Student: The target is a helix-turn-helix protein from Alphaproteobacteria: MISIEQIRAARGLLGWSQTDLAEAAGRSLPTIKRLERESDDGSAVSEDVRDAVRAALEKAGVEFIPENGGGAGVRMRKRKR

The starting antibody Fv, numbered sequentially along each chain, is: VH: QVQLQESGPGLVKPSETLSLTCTVSGFSVSSSFWHWVRQAPGKGLEWLGVIYVDGVTAYNTPFTSRLTISVDTSKNQFSLKLSSVTAADTAVYYCARLPVRGSHHWGQGTLVTVSS VL: EIVLTQSPDFQSVTPKEKVTITCRASQSISRYLHWYQQKPDQSPKLLIKHASELESGIPSRFSGSGSGTDFTLTINSLEAEDAATYYCQQEYDTPFTFGQGTKLEIK

Predicted structure:
């Protein structure tokens, strides 16, 4: 499962606002703001929302990198030369 | 081609509810977010609110108690209701699709006058 | 609430001159600011998104800059059809407020 920090970093790579992400994921701005905050009083954003957000970011060209000797990360997909 | 068209009464009496409908063609109303913006004669643009794909709404602060934005998927429309209107609510009302990325679509605007 | 303050409110300008309009936000909004042009009896038209991204079909004489709290719309070599009212709008957080507008007239 991708982290909130990876989501924020991915938006940064794309130059996207939280509104951009909400539009691309088919969600609302309040939902994206809730996702990007750590959980408060036990409420959690559903896995469906996280999956929609990940899918939108990947469609826009982001690769999520799992831990592999270093910490988890994000990068833009390579293009052909 | 996406098109938006406002409809509703052009004259509303004080204390009554202003009710407008935006008819969307060329795009599914259930697949986007939708804005209402107004402009009093000779004044600037005022953002009123938005309804998101999931039905969540956000309203400009002065309107939180008076404004309702809703969607009718069967008619491919979204609407605005503004209760307890006064002369200060006289304005041209625009419906709009304002994606951060992609083309903006505005209705032509409809003047609503609040008068006895 | 994020307040956007434009300057000037009004400017009378000569064709072919450079015009600068500013928008200041009451808090940082990163680069999440848009510029619109509105002519009488027309709906607003998007010129610039995210402070500096020129919208497709908009003449290259329009440019935008800034981030944080201070933003600028520039028209290099003003043309007669540029007489209009210009608005900034932020999309950082709801309510998505507009600036009060800047009216440009041709001398």
């Amino acid at each position: 499962m991708i982290s909130i920090e990876q989501i924020r970093a991915a938006r940064g790579l794309l130059g996207w606002s939280q509104t951009d992400l909400a539009e691309a994921a088919g969600r609302s701005l309040p939902t994206i703001k809730r996702l990007e905050r750590e959980s408060d009083d036990g409420s959690a954003v559903s896995e469906d929302v996280r999956d929609a957000v990940r899918a939108a970011l990947e469609k826009a060209g982001v690769e999520f990198i799992p831990e592999n000797g270093g910490g988890a990360g994000v990068r833009m997909r390579k293009r052909k030369r | 081609q996406v098109q938006l068209q406002e409809s509703g009464p052009g004259l509303v009496k004080p204390s009554e509810t202003l009710s407008l409908t935006c008819t969307v063609s060329g795009f599914s109303v259930s697949s986007s977010f939708w804005h209402w913006v107004r402009q009093a004669p000779g004044k600037g643009l005022e953002w009123l609110g938005v309804i998101y794909v999931d039905g969540v709404t956000a309203y400009n602060t002065p309107f939180t108690s008076r404004l309702t934005i809703s969607v009718d998927t069967s008619k491919n429309q979204f609407s605005l209701k503004l209760s307890s209107v006064t002369a200060a609510d006289t304005a041209v009302y625009y419906c709009a699709r304002l994606p951060v990325r992609g083309s903006h679509h505005w209705g032509q605007g409809t003047l609503v006058t609040v008068s006895s | 609430e994020i307040v956007l303050t434009q300057s000037p409110d009004f400017q009378s300008v000569t064709p072919k001159e450079k015009v600068t309009i500013t928008c200041r936000a009451s808090q940082s909004i990163s680069r999440y600011l848009h510029w619109y042009q509105q002519k009488p009896d027309q709906s607003p038209k998007l010129l610039i998104k995210h402070a500096s991204e020129l919208e497709s079909g908009i003449p290259s004489r329009f440019s935008g800059s800034g981030s944080g709290t201070d933003f600028t719309l520039t028209i290099n070599s003003l043309e007669a059809e540029d007489a209009a009212t210009y608005y900034c709008q932020q999309e950082y957080d709801t309510p998505f407020t507009f600036g009060q507008g800047t009216k440009l007239e041709i001398k």

Every structure and binding outcome here comes from prediction rather than measurement.

The first design makes heavy V100L. The valine, in CDR-H3, rests against target T19 and D20, and its backbone hydrogen-bonds to E23. What happens?

Tutor: A large predicted loss, with no reliable placement on the target. Leucine probably reaches too far for a snug site. The starting design remains the reference.

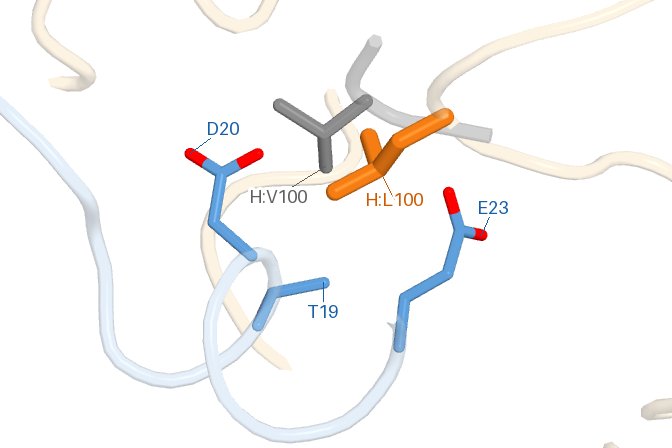
Heavy V100L beside target T19, D20 and E23, with the old side chain gray, the new one orange and target residues blue. Only one of the repeated predictions is pictured each time, with dashes for its possible hydrogen bonds; the discussion ignores those that don't recur across predictions.

Student: Light H50, in CDR-L2, grazes target S17 and D20. What about H50Y?

Tutor: It is predicted to diminish binding, so histidine stays. The pose becomes uncertain, perhaps because the larger ring crowds this edge.

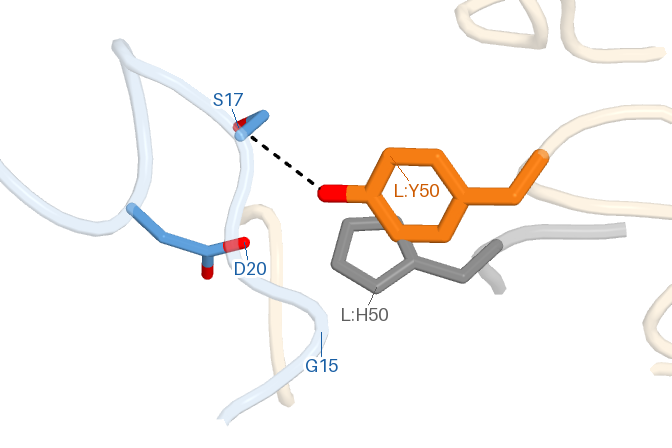
Light H50Y with target G15, S17 and D20.

Student: Heavy Y52, in CDR-H2, lies against target S28, L29 and P30. How does Y52N fare?

Tutor: Predicted binding falls sharply, and no dependable pose emerges. Asparagine likely cannot replace the broad ring covering the target's proline and its neighbours. Tyrosine stays.

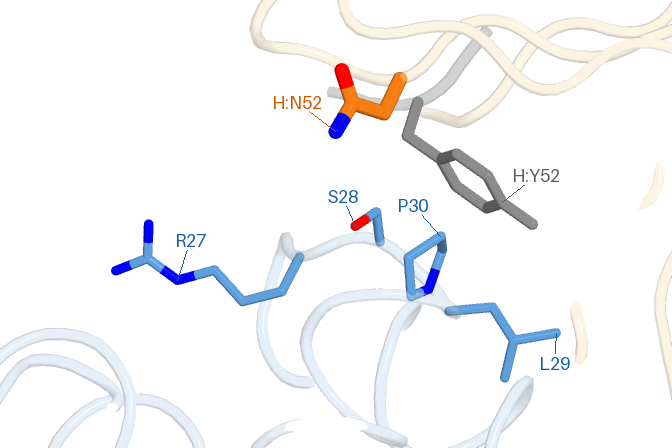
Heavy Y52N laid onto the reference pose, with target R27, S28, L29 and P30.

Student: And light F96W, in CDR-L3, where phenylalanine contacts target L29?

Tutor: Predicted binding is about the same, so the reference stands. Tryptophan brushes target T19 instead, suggesting that either aromatic can be accommodated.

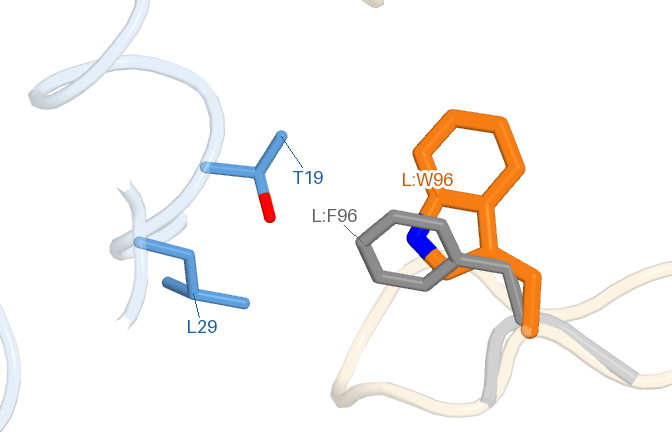
Light F96W with target T19 and L29.

Student: What if heavy Y52L replaces the ring over target S28, L29 and P30?

Tutor: That brings a large predicted loss and is set aside. With no convincing pose for leucine, hydrophobicity alone seems insufficient; the flat ring may matter.

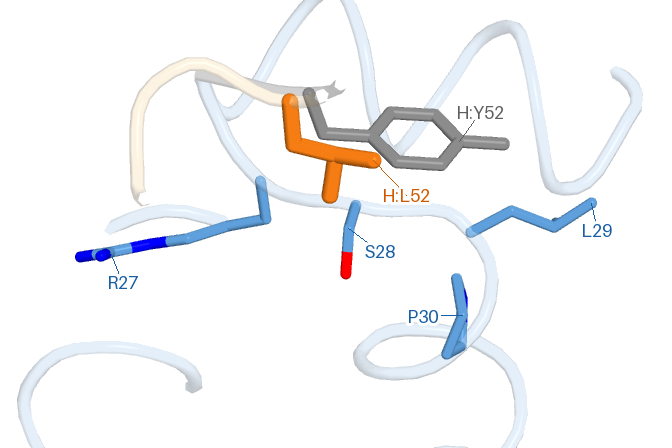
Heavy Y52L laid onto the reference pose, with target R27, S28, L29 and P30.

Student: Light Y92, in CDR-L3, only skims target L29 and K33. What does Y92D do?

Tutor: It is predicted to boost binding, and this design becomes the reference. The aspartate's backbone hydrogen-bonds to target K33, and its negative charge may suit that lysine's surroundings.

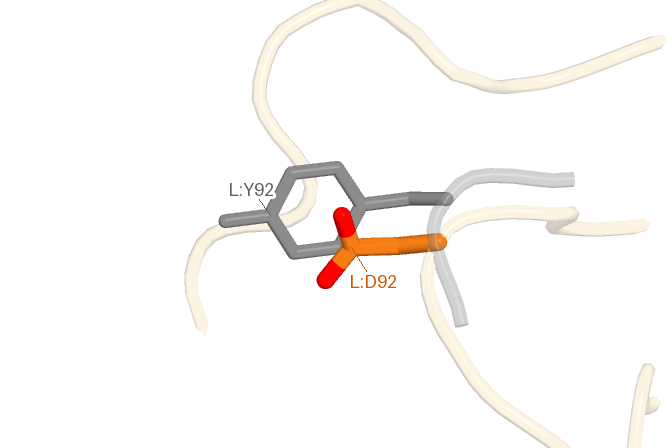
Close-up of light Y92D.

Student: Heavy V56, in CDR-H2, sits against target S28. How about V56Y?

Tutor: The predicted loss is large, so valine stays. The antibody has no settled placement, possibly because tyrosine is too bulky here.

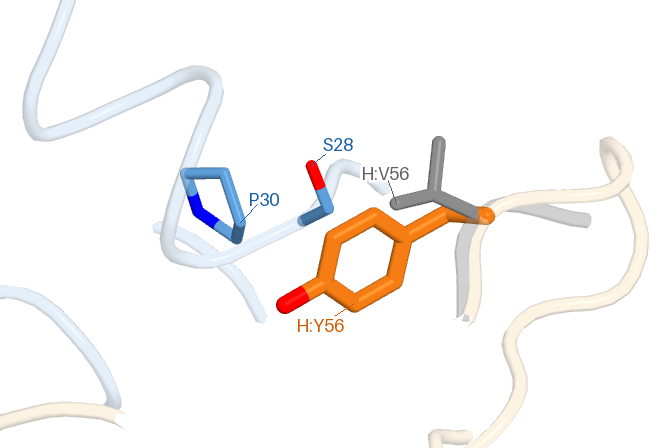
Heavy V56Y laid onto the reference pose, with target S28 and P30.

Student: Light E91, in CDR-L3, hydrogen-bonds to target S17 and, through its backbone, to T19. What follows from E91Y?

Tutor: A predicted gain, which joins light Y92D in the reference. Tyrosine leans on target S17 and keeps the backbone bond. Light Y32 now contacts target W16 and hydrogen-bonds to its backbone, while light D93 gains a salt bridge to target K33. Heavy V53 loses its contact with target G26, and light D92 its bond to K33. The ring may settle the light chain more favorably, and removing a negative charge near target D20 could help.

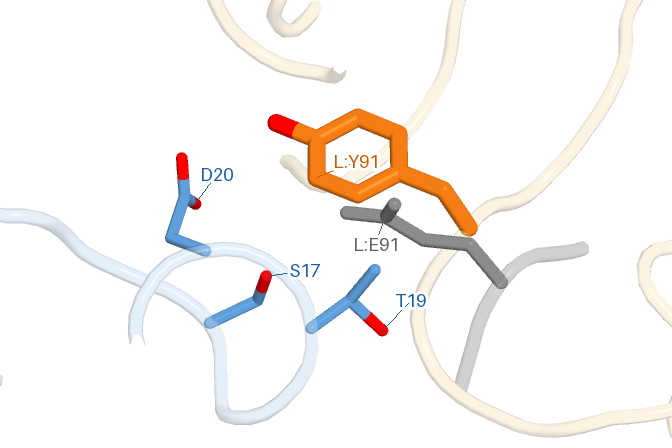
Light E91Y with target S17, T19 and D20.

Student: Heavy R101, in CDR-H3, lies against target D20, forms a salt bridge with it and hydrogen-bonds to the G15 backbone. What about R101V?

Tutor: It is predicted to diminish binding greatly and is dropped. No trustworthy pose remains, plausibly because short, neutral valine can supply neither polar interaction.

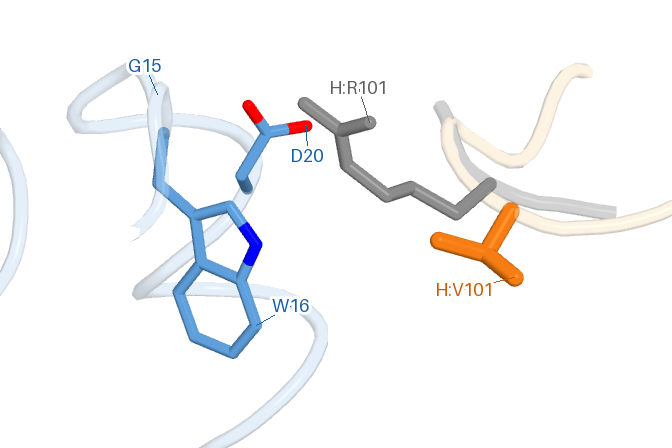
Heavy R101V with target G15, W16 and D20.

Student: And heavy R101P, replacing that same link to target G15 and D20?

Tutor: A predicted loss, so arginine stays. Proline nestles against target W16 and D20 without the salt bridge or hydrogen bond, and heavy V100 loses its contacts with target T19, D20 and E23. Heavy S32 and D54 gain hydrogen bonds to target E23 and the S28 backbone respectively, and heavy V53 meets target G26 again. These apparently cannot offset the disturbed CDR-H3.

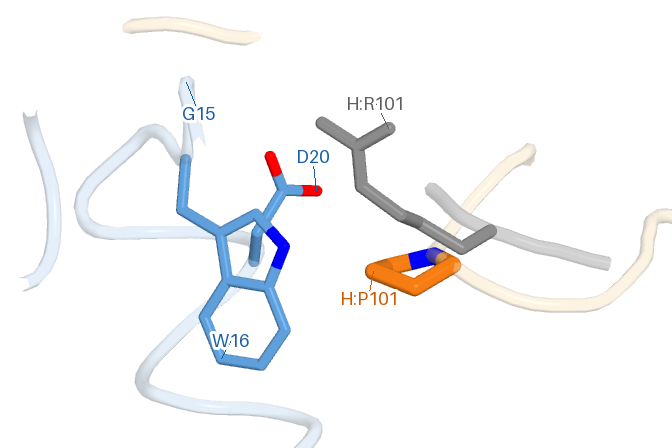
Heavy R101P with target G15, W16 and D20.

Student: Light D93, in CDR-L3, presses against target K33 in a salt bridge. How does D93E compare?

Tutor: Binding is predicted to diminish, leaving the reference unchanged. Glutamate keeps the charge but only grazes target L29 and K33. Its extra carbon probably misaligns the salt bridge.

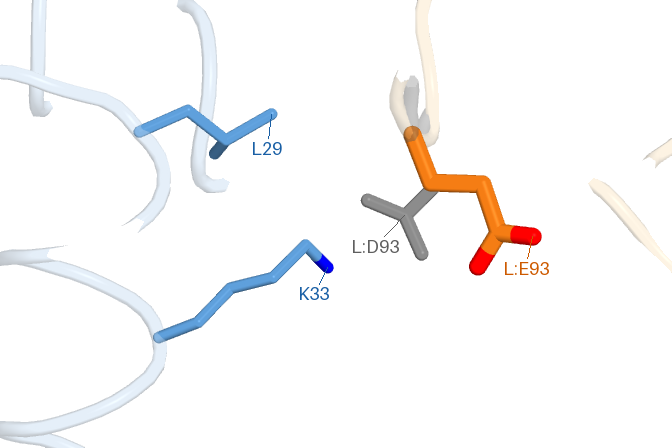
Light D93E with target L29 and K33.

Student: Heavy V100I changes the valine touching target T19, D20 and E23. What is the result?

Tutor: A large predicted loss, with no reliable pose, so valine is retained. Isoleucine, like leucine, adds just one carbon, which suggests a strict size limit.

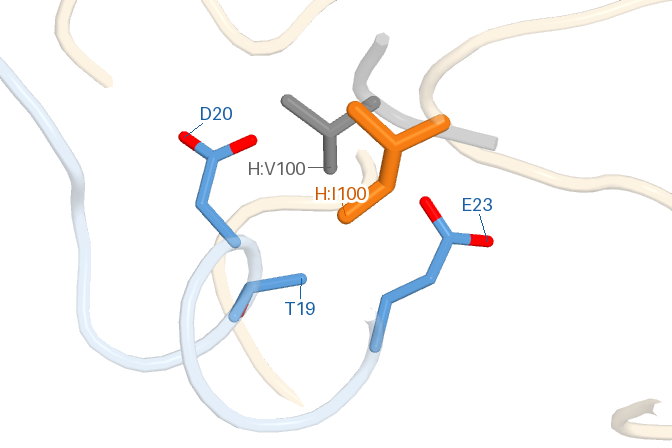
Heavy V100I with target T19, D20 and E23.

Student: Heavy A58, in CDR-H2, has no consistent target contact. What does A58D bring?

Tutor: A predicted gain, carried into the reference. Aspartate makes only glancing contact with target P30, too little to explain the result.

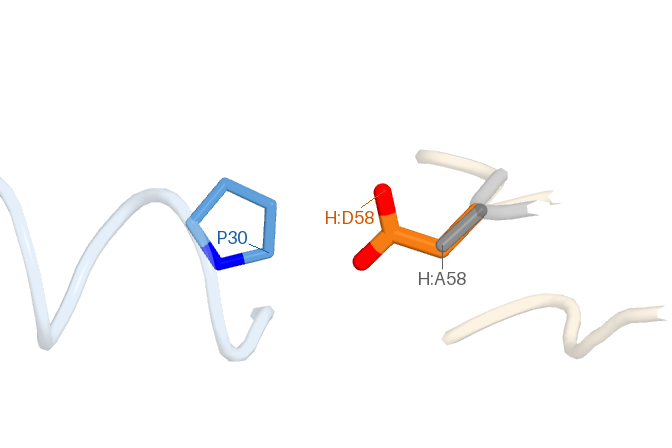
Heavy A58D with target P30.

Student: Heavy V56 now touches both target S28 and P30. What happens with V56I?

Tutor: Predicted binding is essentially unchanged, and the reference keeps valine. Isoleucine rests on target S28 alone, while heavy D54 gains a hydrogen bond to that serine. The changes may balance out.

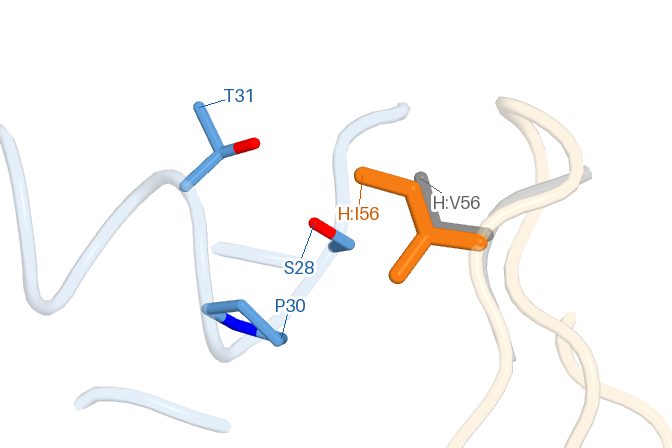
Heavy V56I with target S28, P30 and T31.

Student: And heavy Y52E, at the tyrosine covering target S28, L29 and P30?

Tutor: Predicted binding drops steeply, so the edit is discarded. There is no credible pose. As with asparagine and leucine, the missing aromatic surface is the likely cause.

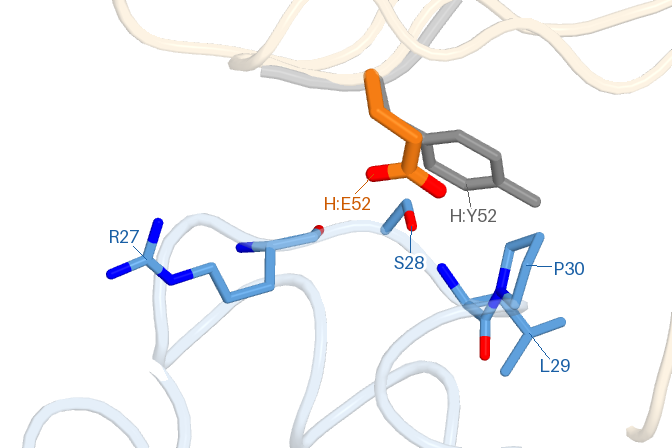
Heavy Y52E laid onto the reference pose, with target R27, S28, L29 and P30.

Student: Which design ranks highest overall?

Tutor: The one combining light Y92D, light E91Y and heavy A58D, a large predicted gain over the start: VH: QVQLQESGPGLVKPSETLSLTCTVSGFSVSSSFWHWVRQAPGKGLEWLGVIYVDGVTDYNTPFTSRLTISVDTSKNQFSLKLSSVTAADTAVYYCARLPVRGSHHWGQGTLVTVSS VL: EIVLTQSPDFQSVTPKEKVTITCRASQSISRYLHWYQQKPDQSPKLLIKHASELESGIPSRFSGSGSGTDFTLTINSLEAEDAATYYCQQYDDTPFTFGQGTKLEIK

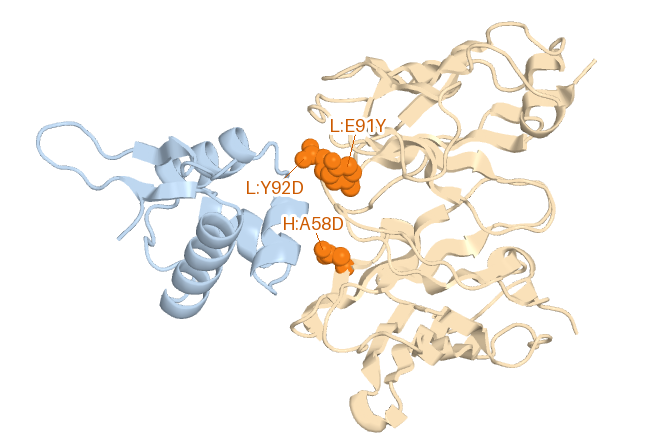
The final complex, with the target pale blue, the binder pale orange and side chains that differ from the start as orange spheres.

Student: What does this target want from a binder?

Tutor: On the heavy chain, the predictions favor tyrosine at 52 over target S28 to P30, compact valine at 100 against the helix bearing target T19, D20 and E23, and arginine at 101 reaching target D20 and G15. Heavy 56 accepts valine or isoleucine, and heavy 58 prefers aspartate to alanine for unclear reasons.

On the light chain, they favor tyrosine at 91, joining light Y32 around target S17, and aspartates at 92 and 93, the latter pairing with target K33. Light 96 accepts phenylalanine or tryptophan.

They argue against removing the heavy Y52 ring or the heavy R101 charge, and against tyrosine at heavy 56 or light 50. At heavy 100 and light 93, even one extra carbon is predicted to diminish binding.